# A nanobody against an AbiEii/AbiGii family toxin

The starting design was a 112-residue nanobody that sat with its CDR3 and nearby framework against a helical surface and adjoining loop of its target, a nucleotidyl transferase of the AbiEii/AbiGii toxin family from Pseudomonadota. Every structure and outcome here came from computation rather than measurement.

Target: MARKPAVPDWETLLAQAAILQTEVPGAVLVGGTAAALHAGHRISFDHDHVIRDLGRNYGAAIAALESIAGWRTQRRVRGKLVLGGIHGIDAGLRNQRRSQPLETTSISLKNGAKLRIPTVAEMLRIKAFLVVERNATRDYLDVAALSHHLGLRDSTKALGRMSDLYAQFAGEGGDMLVSLAVKLANPDPYDLTEVDLSEYKGIIAPWNHWHAVQAQCRALAVALLKAAPPASPPGAGKNS

Starting nanobody: EVQLVESGGGLVQAGGSLRLSCVASGIDIKGDIMAWYRQPPGNERDWVATITEVSTDYADSVKGRFTVSRDNAKNTLYLQMNSLEPEDTATYYCWDLMHKIWGQGTLVTVSS

This is the structural model for those sequences.
Amino acid sequence: MARKPAVPDWETLLAQAAILQTEVPGAVLVGGTAAALHAGHRISFDHDHVIRDLGRNYGAAIAALESIAGWRTQRRVRGKLVLGGIHGIDAGLRNQRRSQPLETTSISLKNGAKLRIPTVAEMLRIKAFLVVERNATRDYLDVAALSHHLGLRDSTKALGRMSDLYAQFAGEGGDMLVSLAVKLANPDPYDLTEVDLSEYKGIIAPWNHWHAVQAQCRALAVALLKAAPPASPPGAGKNS
Amino acid sequence: EVQLVESGGGLVQAGGSLRLSCVASGIDIKGDIMAWYRQPPGNERDWVATITEVSTDYADSVKGRFTVSRDNAKNTLYLQMNSLEPEDTATYYCWDLMHKIWGQGTLVTVSS
Repeated sequence: MARKPAVPDWETLLAQAAILQTEVPGAVLVGGTAAALHAGHRISFDHDHVIRDLGRNYGAAIAALESIAGWRTQRRVRGKLVLGGIHGIDAGLRNQRRSQPLETTSISLKNGAKLRIPTVAEMLRIKAFLVVERNATRDYLDVAALSHHLGLRDSTKALGRMSDLYAQFAGEGGDMLVSLAVKLANPDPYDLTEVDLSEYKGIIAPWNHWHAVQAQCRALAVALLKAAPPASPPGAGKNS
Repeated sequence: EVQLVESGGGLVQAGGSLRLSCVASGIDIKGDIMAWYRQPPGNERDWVATITEVSTDYADSVKGRFTVSRDNAKNTLYLQMNSLEPEDTATYYCWDLMHKIWGQGTLVTVSS
């Protein structure tokens, strides 16, 4: 490749995210970038926002995004998402799938702007939900780093809320927390053989090693069993 | 039929020992994360011990007195309980996380 693509520094990405949030009130920056802002374990160039009730406000959201200098809409699905770019750097706004509002916090950027992200506990819940739903290596990585950052005790407190907060996504006869514990106990992401953790931008030890991610996820699963006995009533093994 | 069946409970004097067994049928427990819980009379179910493929962990109240182990050839989880105290009186249950099943429990009564 004779020339490298233009890739912004992380401060430029975060400044663009803050501009988006000024134009789209209620947008929350999520994904790998928000996880990285909390745990410091890697650098992510995800510029993904979620907003409540995008369907009702779709036209206003598009108009607001298109008022941003350098914005170019690339793809949209009514009520679900708007994907585009700011000065050629990918950005997205998606409908929040969970009905209850996200628990958020605000961080200050070097330029003085404020950036709304989920709290550490909420970001852990979001990534843990993705472990169950998507089962991708990066989701386990982010859960491991976030839970290590928060500590196992506070992590199990945060995750204990998932049965309530994500009840709408529990399968038939399922318990979101049990499903999570099973995944964390024996991580088997669909893309494990295709991902090299050491190549993630800004990855720091120990998270550059899959065994460390596995160990932290397993420790979290065990801590969940200790903190919250499974909800199913006892039986002769025939209750499912 | 998939089930876990606990046995080995009974009446024992304080300071005594018991070994509980949890026999699995219809599933293979090798490598599974499994746990023992206990429910004292009139109280909530408490965590006792966990076993994984590579580790064990214990509640503070039983550390040094209880040992969880697994015999894969017999498809059986064990809880060796030594230096029993009256506060260890409870119904003991085993749980297999991977298969999401409880046993029916075995009663341990420790007399003073």

Numbering runs sequentially along each chain, without an antibody scheme. In CDR3, Leu97 rested against target Ala181, Val182 and Leu225, Met98 against target Ala185, and Lys100 along target Val178 and Val182. Binder Tyr37 hydrogen-bonded to the backbone of target Leu225, and binder Trp47 met target Lys226. The binder's Tyr37, Trp95 and Trp102 gathered around the target's proline-rich loop at Pro230. This was our first reference, the best design so far, on which the next would be built.

## 1. Ile33Val

Variant Ile33Val was predicted to preserve affinity. This CDR1 isoleucine only grazed target Ala185, Arg218 and Leu225, and valine, in a shifted pose, still brushed Ala185 and Leu225. There was probably little packing to lose. The reference stayed.

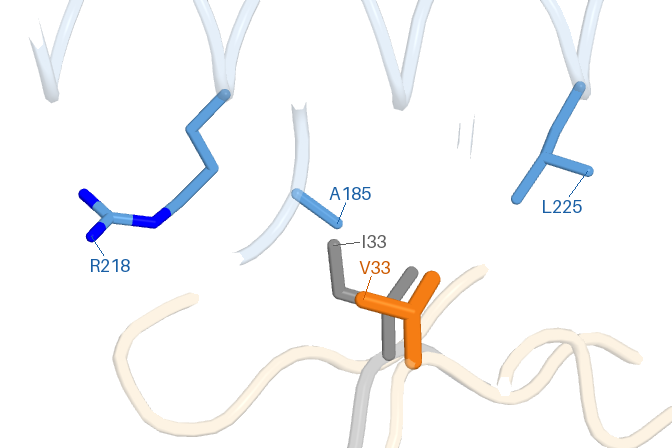
Ile33Val, with the old side chain in gray, the new one in orange, and target Ala185, Arg218 and Leu225 in blue. These views use one predicted model apiece and draw its polar contacts as dashes; the text counts only contacts that most of the models share.

## 2. Leu97Tyr

Next came Leu97Tyr, and the predicted outcome for binding was a steep decline. Leucine had fitted against target Ala181, Val182 and Leu225; with tyrosine, the nanobody could not be placed reliably. A large ring with a polar tip may suit that aliphatic patch poorly. Leucine remained.

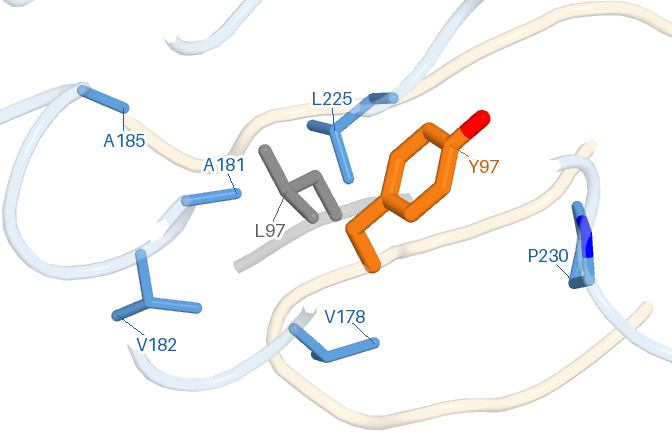
Leu97Tyr beside target Ala181, Val182 and Leu225.

## 3. Trp95Met

The Trp95Met form was predicted to grip the target about as tightly as the reference. The pose moved, but methionine lay against target Pro230 as tryptophan had, suggesting that this CDR3 contact did not require an aromatic ring. The mutation was not carried forward.

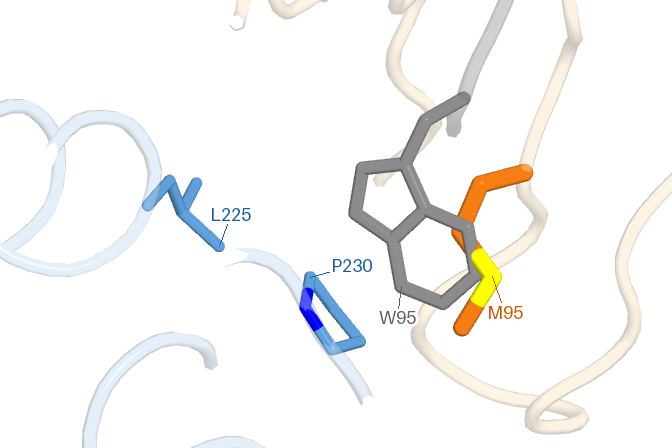
Trp95Met near target Leu225 and Pro230.

## 4. Thr50Arg/Trp95Val

Variant Thr50Arg/Trp95Val was computed to lower affinity sharply. Thr50 in CDR2 had skimmed target Val222, and binder Trp95 had met target Pro230. No dependable pose emerged afterward. A bulky charge near valine or a shortened side chain near proline could each have hurt, and both were dropped.

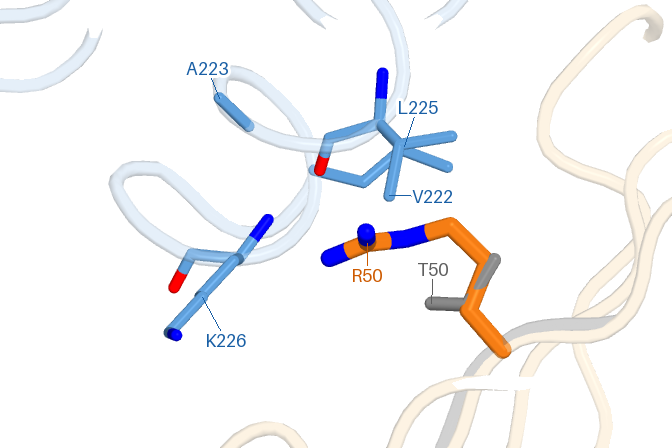
Thr50Arg laid onto the earlier design's pose, near target Val222, Leu225 and Lys226.

## 5. Thr50Met/Lys100Phe

With Thr50Met/Lys100Phe, the predicted outcome for binding was a decline. Binder Thr50 had lightly touched target Val222, while binder Lys100 lay along target Val178 and Val182. Hydrophobic replacements sound reasonable there, but the new placement was too uncertain to explain the result. Neither was kept.

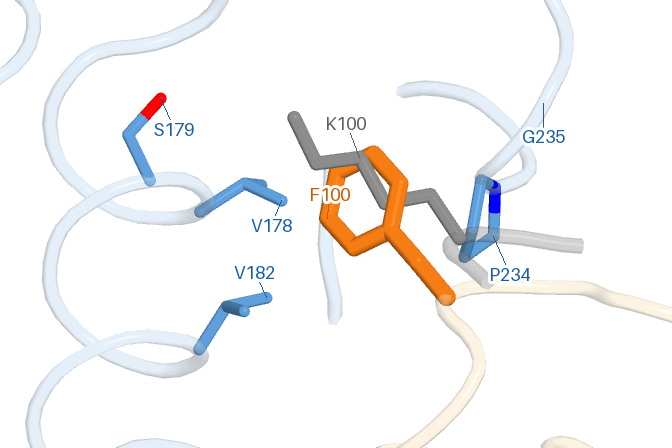
Lys100Phe with target Val178, Ser179 and Val182.

## 6. Leu97Met/Ile101Asn

The Leu97Met/Ile101Asn form was expected to grip far less tightly. In CDR3, Leu97 had occupied the target's hydrophobic patch, while Ile101 had no lasting contact. The variant found no convincing pose. Losing leucine's branched shape or disturbing the binder's loop might account for that. The reference stood.

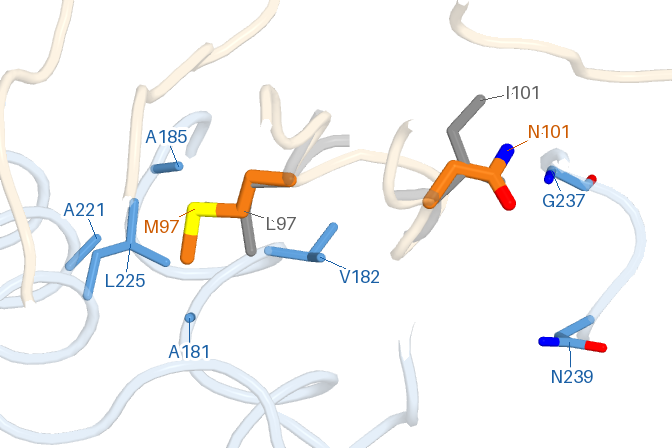
Leu97Met/Ile101Asn laid onto the earlier design's pose, with target residues including Ala181, Val182 and Leu225.

## 7. Val54Thr

Variant Val54Thr was predicted to enhance affinity. It exchanged a methyl for a hydroxyl in CDR2, but neither residue touched the target consistently, so the contacts did not explain the gain. This design became the reference.

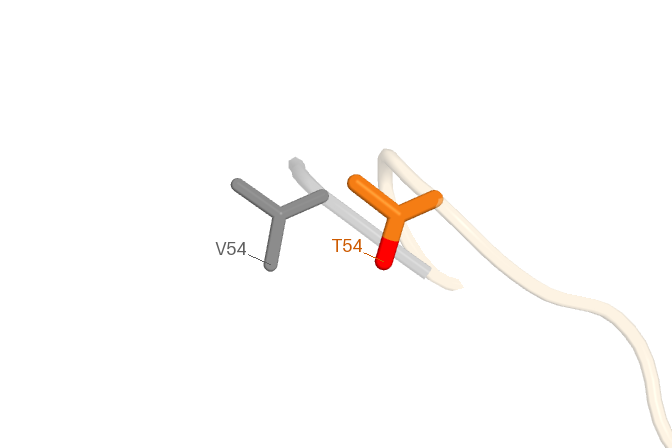
Val54Thr, with no target residue close enough to be drawn.

## 8. Lys100Arg

The binder then received Lys100Arg, and predicted binding improved. Arginine kept lysine's contacts with target Val178 and Val182, and also leaned on and hydrogen-bonded to target Ser179. Its guanidinium group apparently supplied a polar anchor while its stem still covered the valines. Arg100 joined the reference.

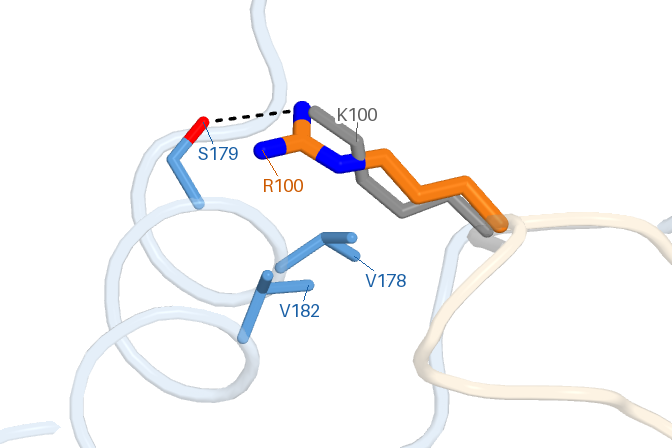
Lys100Arg alongside target Val178, Ser179 and Val182.

## 9. Leu97Tyr

The Leu97Tyr form of this updated reference was predicted to hold the target much less tightly. Once again, leucine's fit against target Ala181, Val182 and Leu225 gave way to an unreliable placement. The intervening gains had not made tyrosine tolerable, and leucine stayed.

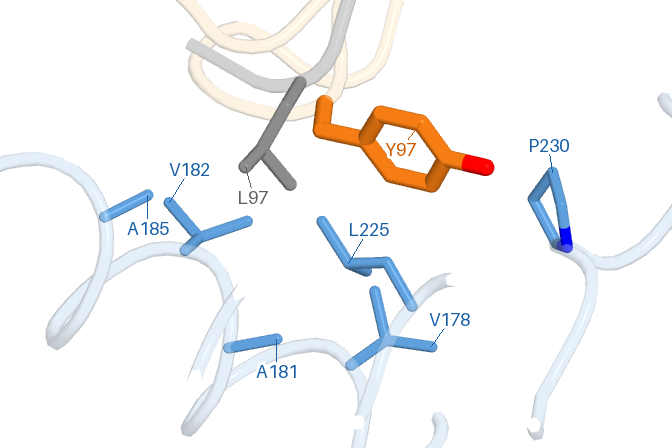
Leu97Tyr among target Ala181, Val182, Ala185 and Leu225.

## 10. Thr52Val/Leu97Pro

Variant Thr52Val/Leu97Pro was computed to leave affinity about unchanged. Of leucine's partners, proline retained only target Val182. In CDR2, however, Val52 settled against target Ala185 and Arg218, where threonine had merely grazed target Val222.

As the pose shifted, the backbone of binder Gly31 hydrogen-bonded to target Asn186, and binder Ile33 reached target Val182 and Ala221. Meanwhile, binder Met98 and Arg100 left target Ala185 and Val182, respectively. Gains seem to have offset losses, and the reference stayed.

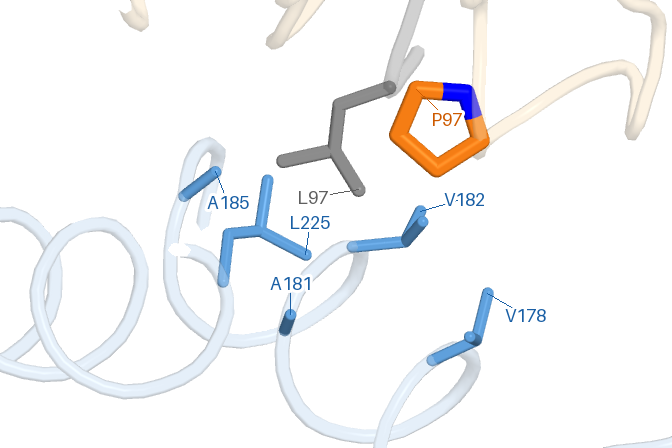
Leu97Pro near target Ala181, Val182 and Leu225.

## 11. Met98Gln

The next mutation was Met98Gln, and predicted binding declined. Methionine had rested on target Ala185, which glutamine scarcely reached. A polar amide was presumably a poorer partner for alanine's methyl group, despite the similar side-chain length. Methionine was retained.

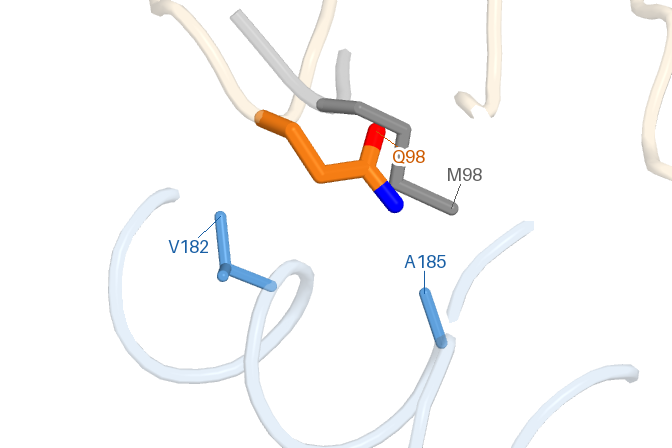
Met98Gln beside target Val182 and Ala185.

## 12. Ile33Met/Asp57Glu

The Ile33Met/Asp57Glu form was predicted to grip far more tightly. In the current reference, binder Ile33 lay against target Arg218 and Val222; methionine spread across target Ala185, Ala221, Val222 and Leu225. In CDR2, Glu57 traded aspartate's salt bridge with target Lys226 for contact with target Val222, which binder Thr50 now pressed against too. Fuller hydrophobic coverage was a plausible cause, though neither mutation was tested alone. Both entered the reference.

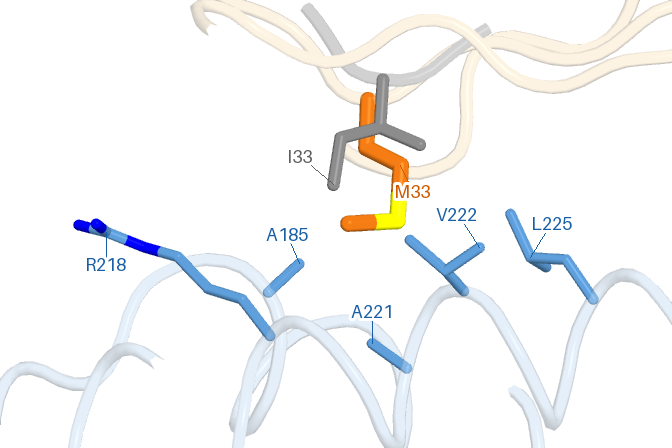
Ile33Met with target Ala185, Arg218, Ala221, Val222 and Leu225.

## 13. Trp95Met/Leu97Val

Variant Trp95Met/Leu97Val was predicted to reduce affinity greatly. Met95 still met target Pro230, but Val97 gave up leucine's snug fit and only brushed target Val178, Leu225 and Pro230. The pose shifted: despite some new contacts, binder Met33 lost target Ala221 and Val222, and binder Tyr37 lost target Pro230. Since Trp95Met alone had been neutral in an earlier background, valine's shorter reach was the likelier cause. The pair was discarded.

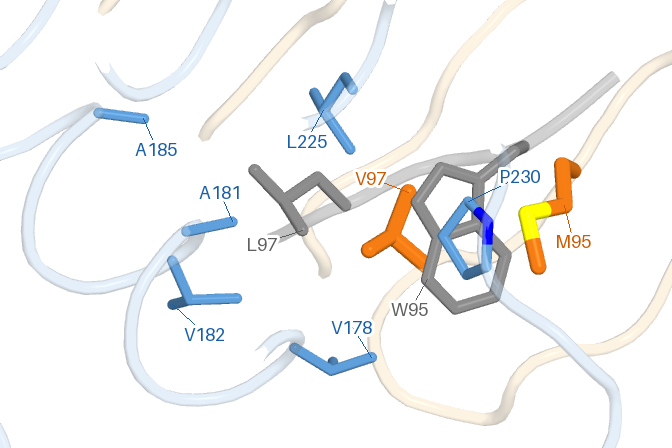
Trp95Met/Leu97Val near target Val178, Val182, Leu225 and Pro230.

## 14. Glu57Leu

Then came Glu57Leu, and modelled binding fell steeply. Glutamate had lain against target Val222, so leucine might have seemed a natural partner, yet no trustworthy pose emerged. Perhaps an acid mattered near target Lys226, which aspartate had engaged earlier. Glutamate stayed.

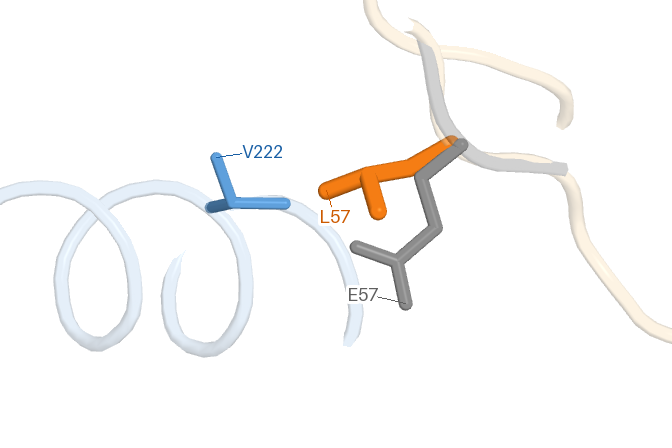
Glu57Leu laid onto the earlier design's pose, beside target Val222.

## 15. Thr50Ile/Glu53Asp

The Thr50Ile/Glu53Asp form was expected to grip more tightly. Threonine had contacted target Val222, and isoleucine extended that to target Leu225 and Lys226. Also in CDR2, Asp53 formed a salt bridge with target Arg218, where glutamate had lacked a steady partner.

Binder Glu57 left target Val222 for a salt bridge with target Lys226, binder Arg45 met target Pro229, and binder Trp102 lost contacts with target Ala231 and Pro233. Both packing and charge pairing may have contributed, and the design became the reference.

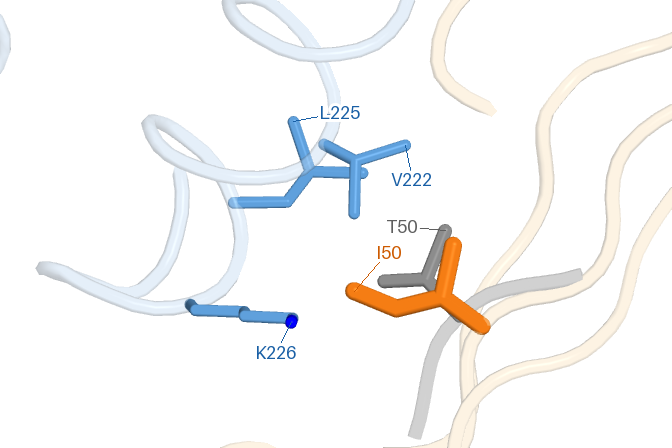
Thr50Ile with target Val222, Leu225 and Lys226.

## 16. Asp53Leu/Leu97Glu

Variant Asp53Leu/Leu97Glu was computed to lower affinity severely. Leu53 lost the salt bridge to target Arg218, and Glu97 kept only target Ala181 from leucine's patch. Binder Arg100 let go of target Ser179, while binder Met98 moved from target Ala185 to Asn186. Removing a paired charge and adding one amid hydrophobic residues were both plausible costs. The reference was unchanged.

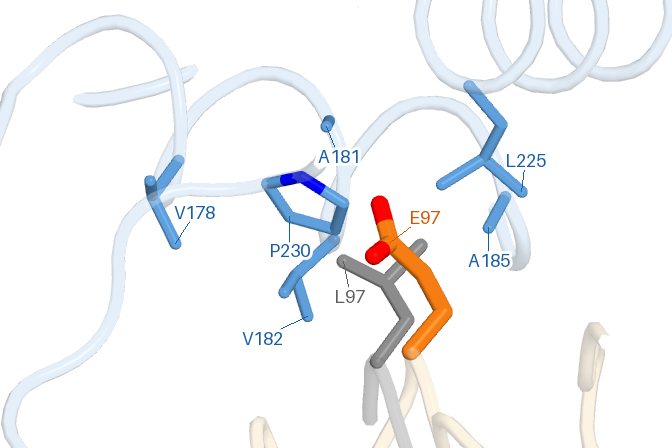
Leu97Glu beside target Ala181, Val182 and Leu225.

## 17. Asp53Met/Arg100Lys

With Asp53Met/Arg100Lys, the predicted outcome for binding was a decline. Met53 could not replace the salt bridge to target Arg218. Lys100 still lay along target Val178 and Val182, but lacked arginine's hydrogen bonds to target Ser179 and the Gly173 backbone. Binder Ile50 and Met98 also lost target Leu225 and Ala185, respectively. Either mutation could have been responsible, and neither was kept.

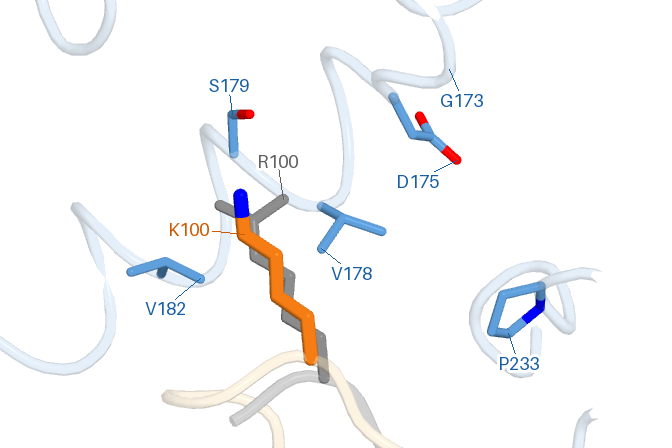
Arg100Lys with target Gly173, Val178, Ser179 and Val182.

## The best design and what the target favored

Design 15 was the best overall. It carried Ile33Met/Thr50Ile/Glu53Asp/Val54Thr/Asp57Glu/Lys100Arg, had a confidently modelled interface, and was predicted to bind far better than the start.

Final nanobody: EVQLVESGGGLVQAGGSLRLSCVASGIDIKGDMMAWYRQPPGNERDWVAIITDTSTEYADSVKGRFTVSRDNAKNTLYLQMNSLEPEDTATYYCWDLMHRIWGQGTLVTVSS

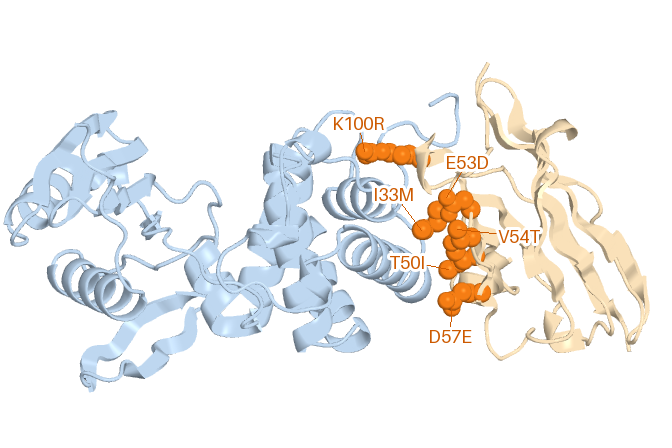
The whole final complex, with the target in pale blue, the binder in pale orange, and side chains that differ from the start as orange spheres.

So what did this target want? At the centre, the predictions favored aliphatic side chains: binder Leu97 on target Ala181, Val182 and Leu225, with binder Met33, Ile50 and Met98 extending the cover over target Ala185, Ala221 and Val222. Binder Tyr37, Trp95 and Trp102 held the target's proline-rich loop, although methionine could stand in at position 95.

Around that centre, they favored matched polar groups: binder Asp53 opposite target Arg218, binder Glu57 opposite target Lys226, and binder Arg100 hydrogen-bonding to target Ser179. The arginine's benefit was shown on its own, whereas each acid arrived with another mutation. Binder Thr54 helped for no visible reason.

They disfavored glutamine at binder position 98, leucine at 57 and tyrosine at 97. Designs with methionine, valine or glutamate at 97 also fared badly, each alongside a second mutation, and proline broke even only with Thr52Val and a shifted pose. Overall, the predictions favored keeping that leucine, filling out the hydrophobic surface around it, and pairing the charges at its rim.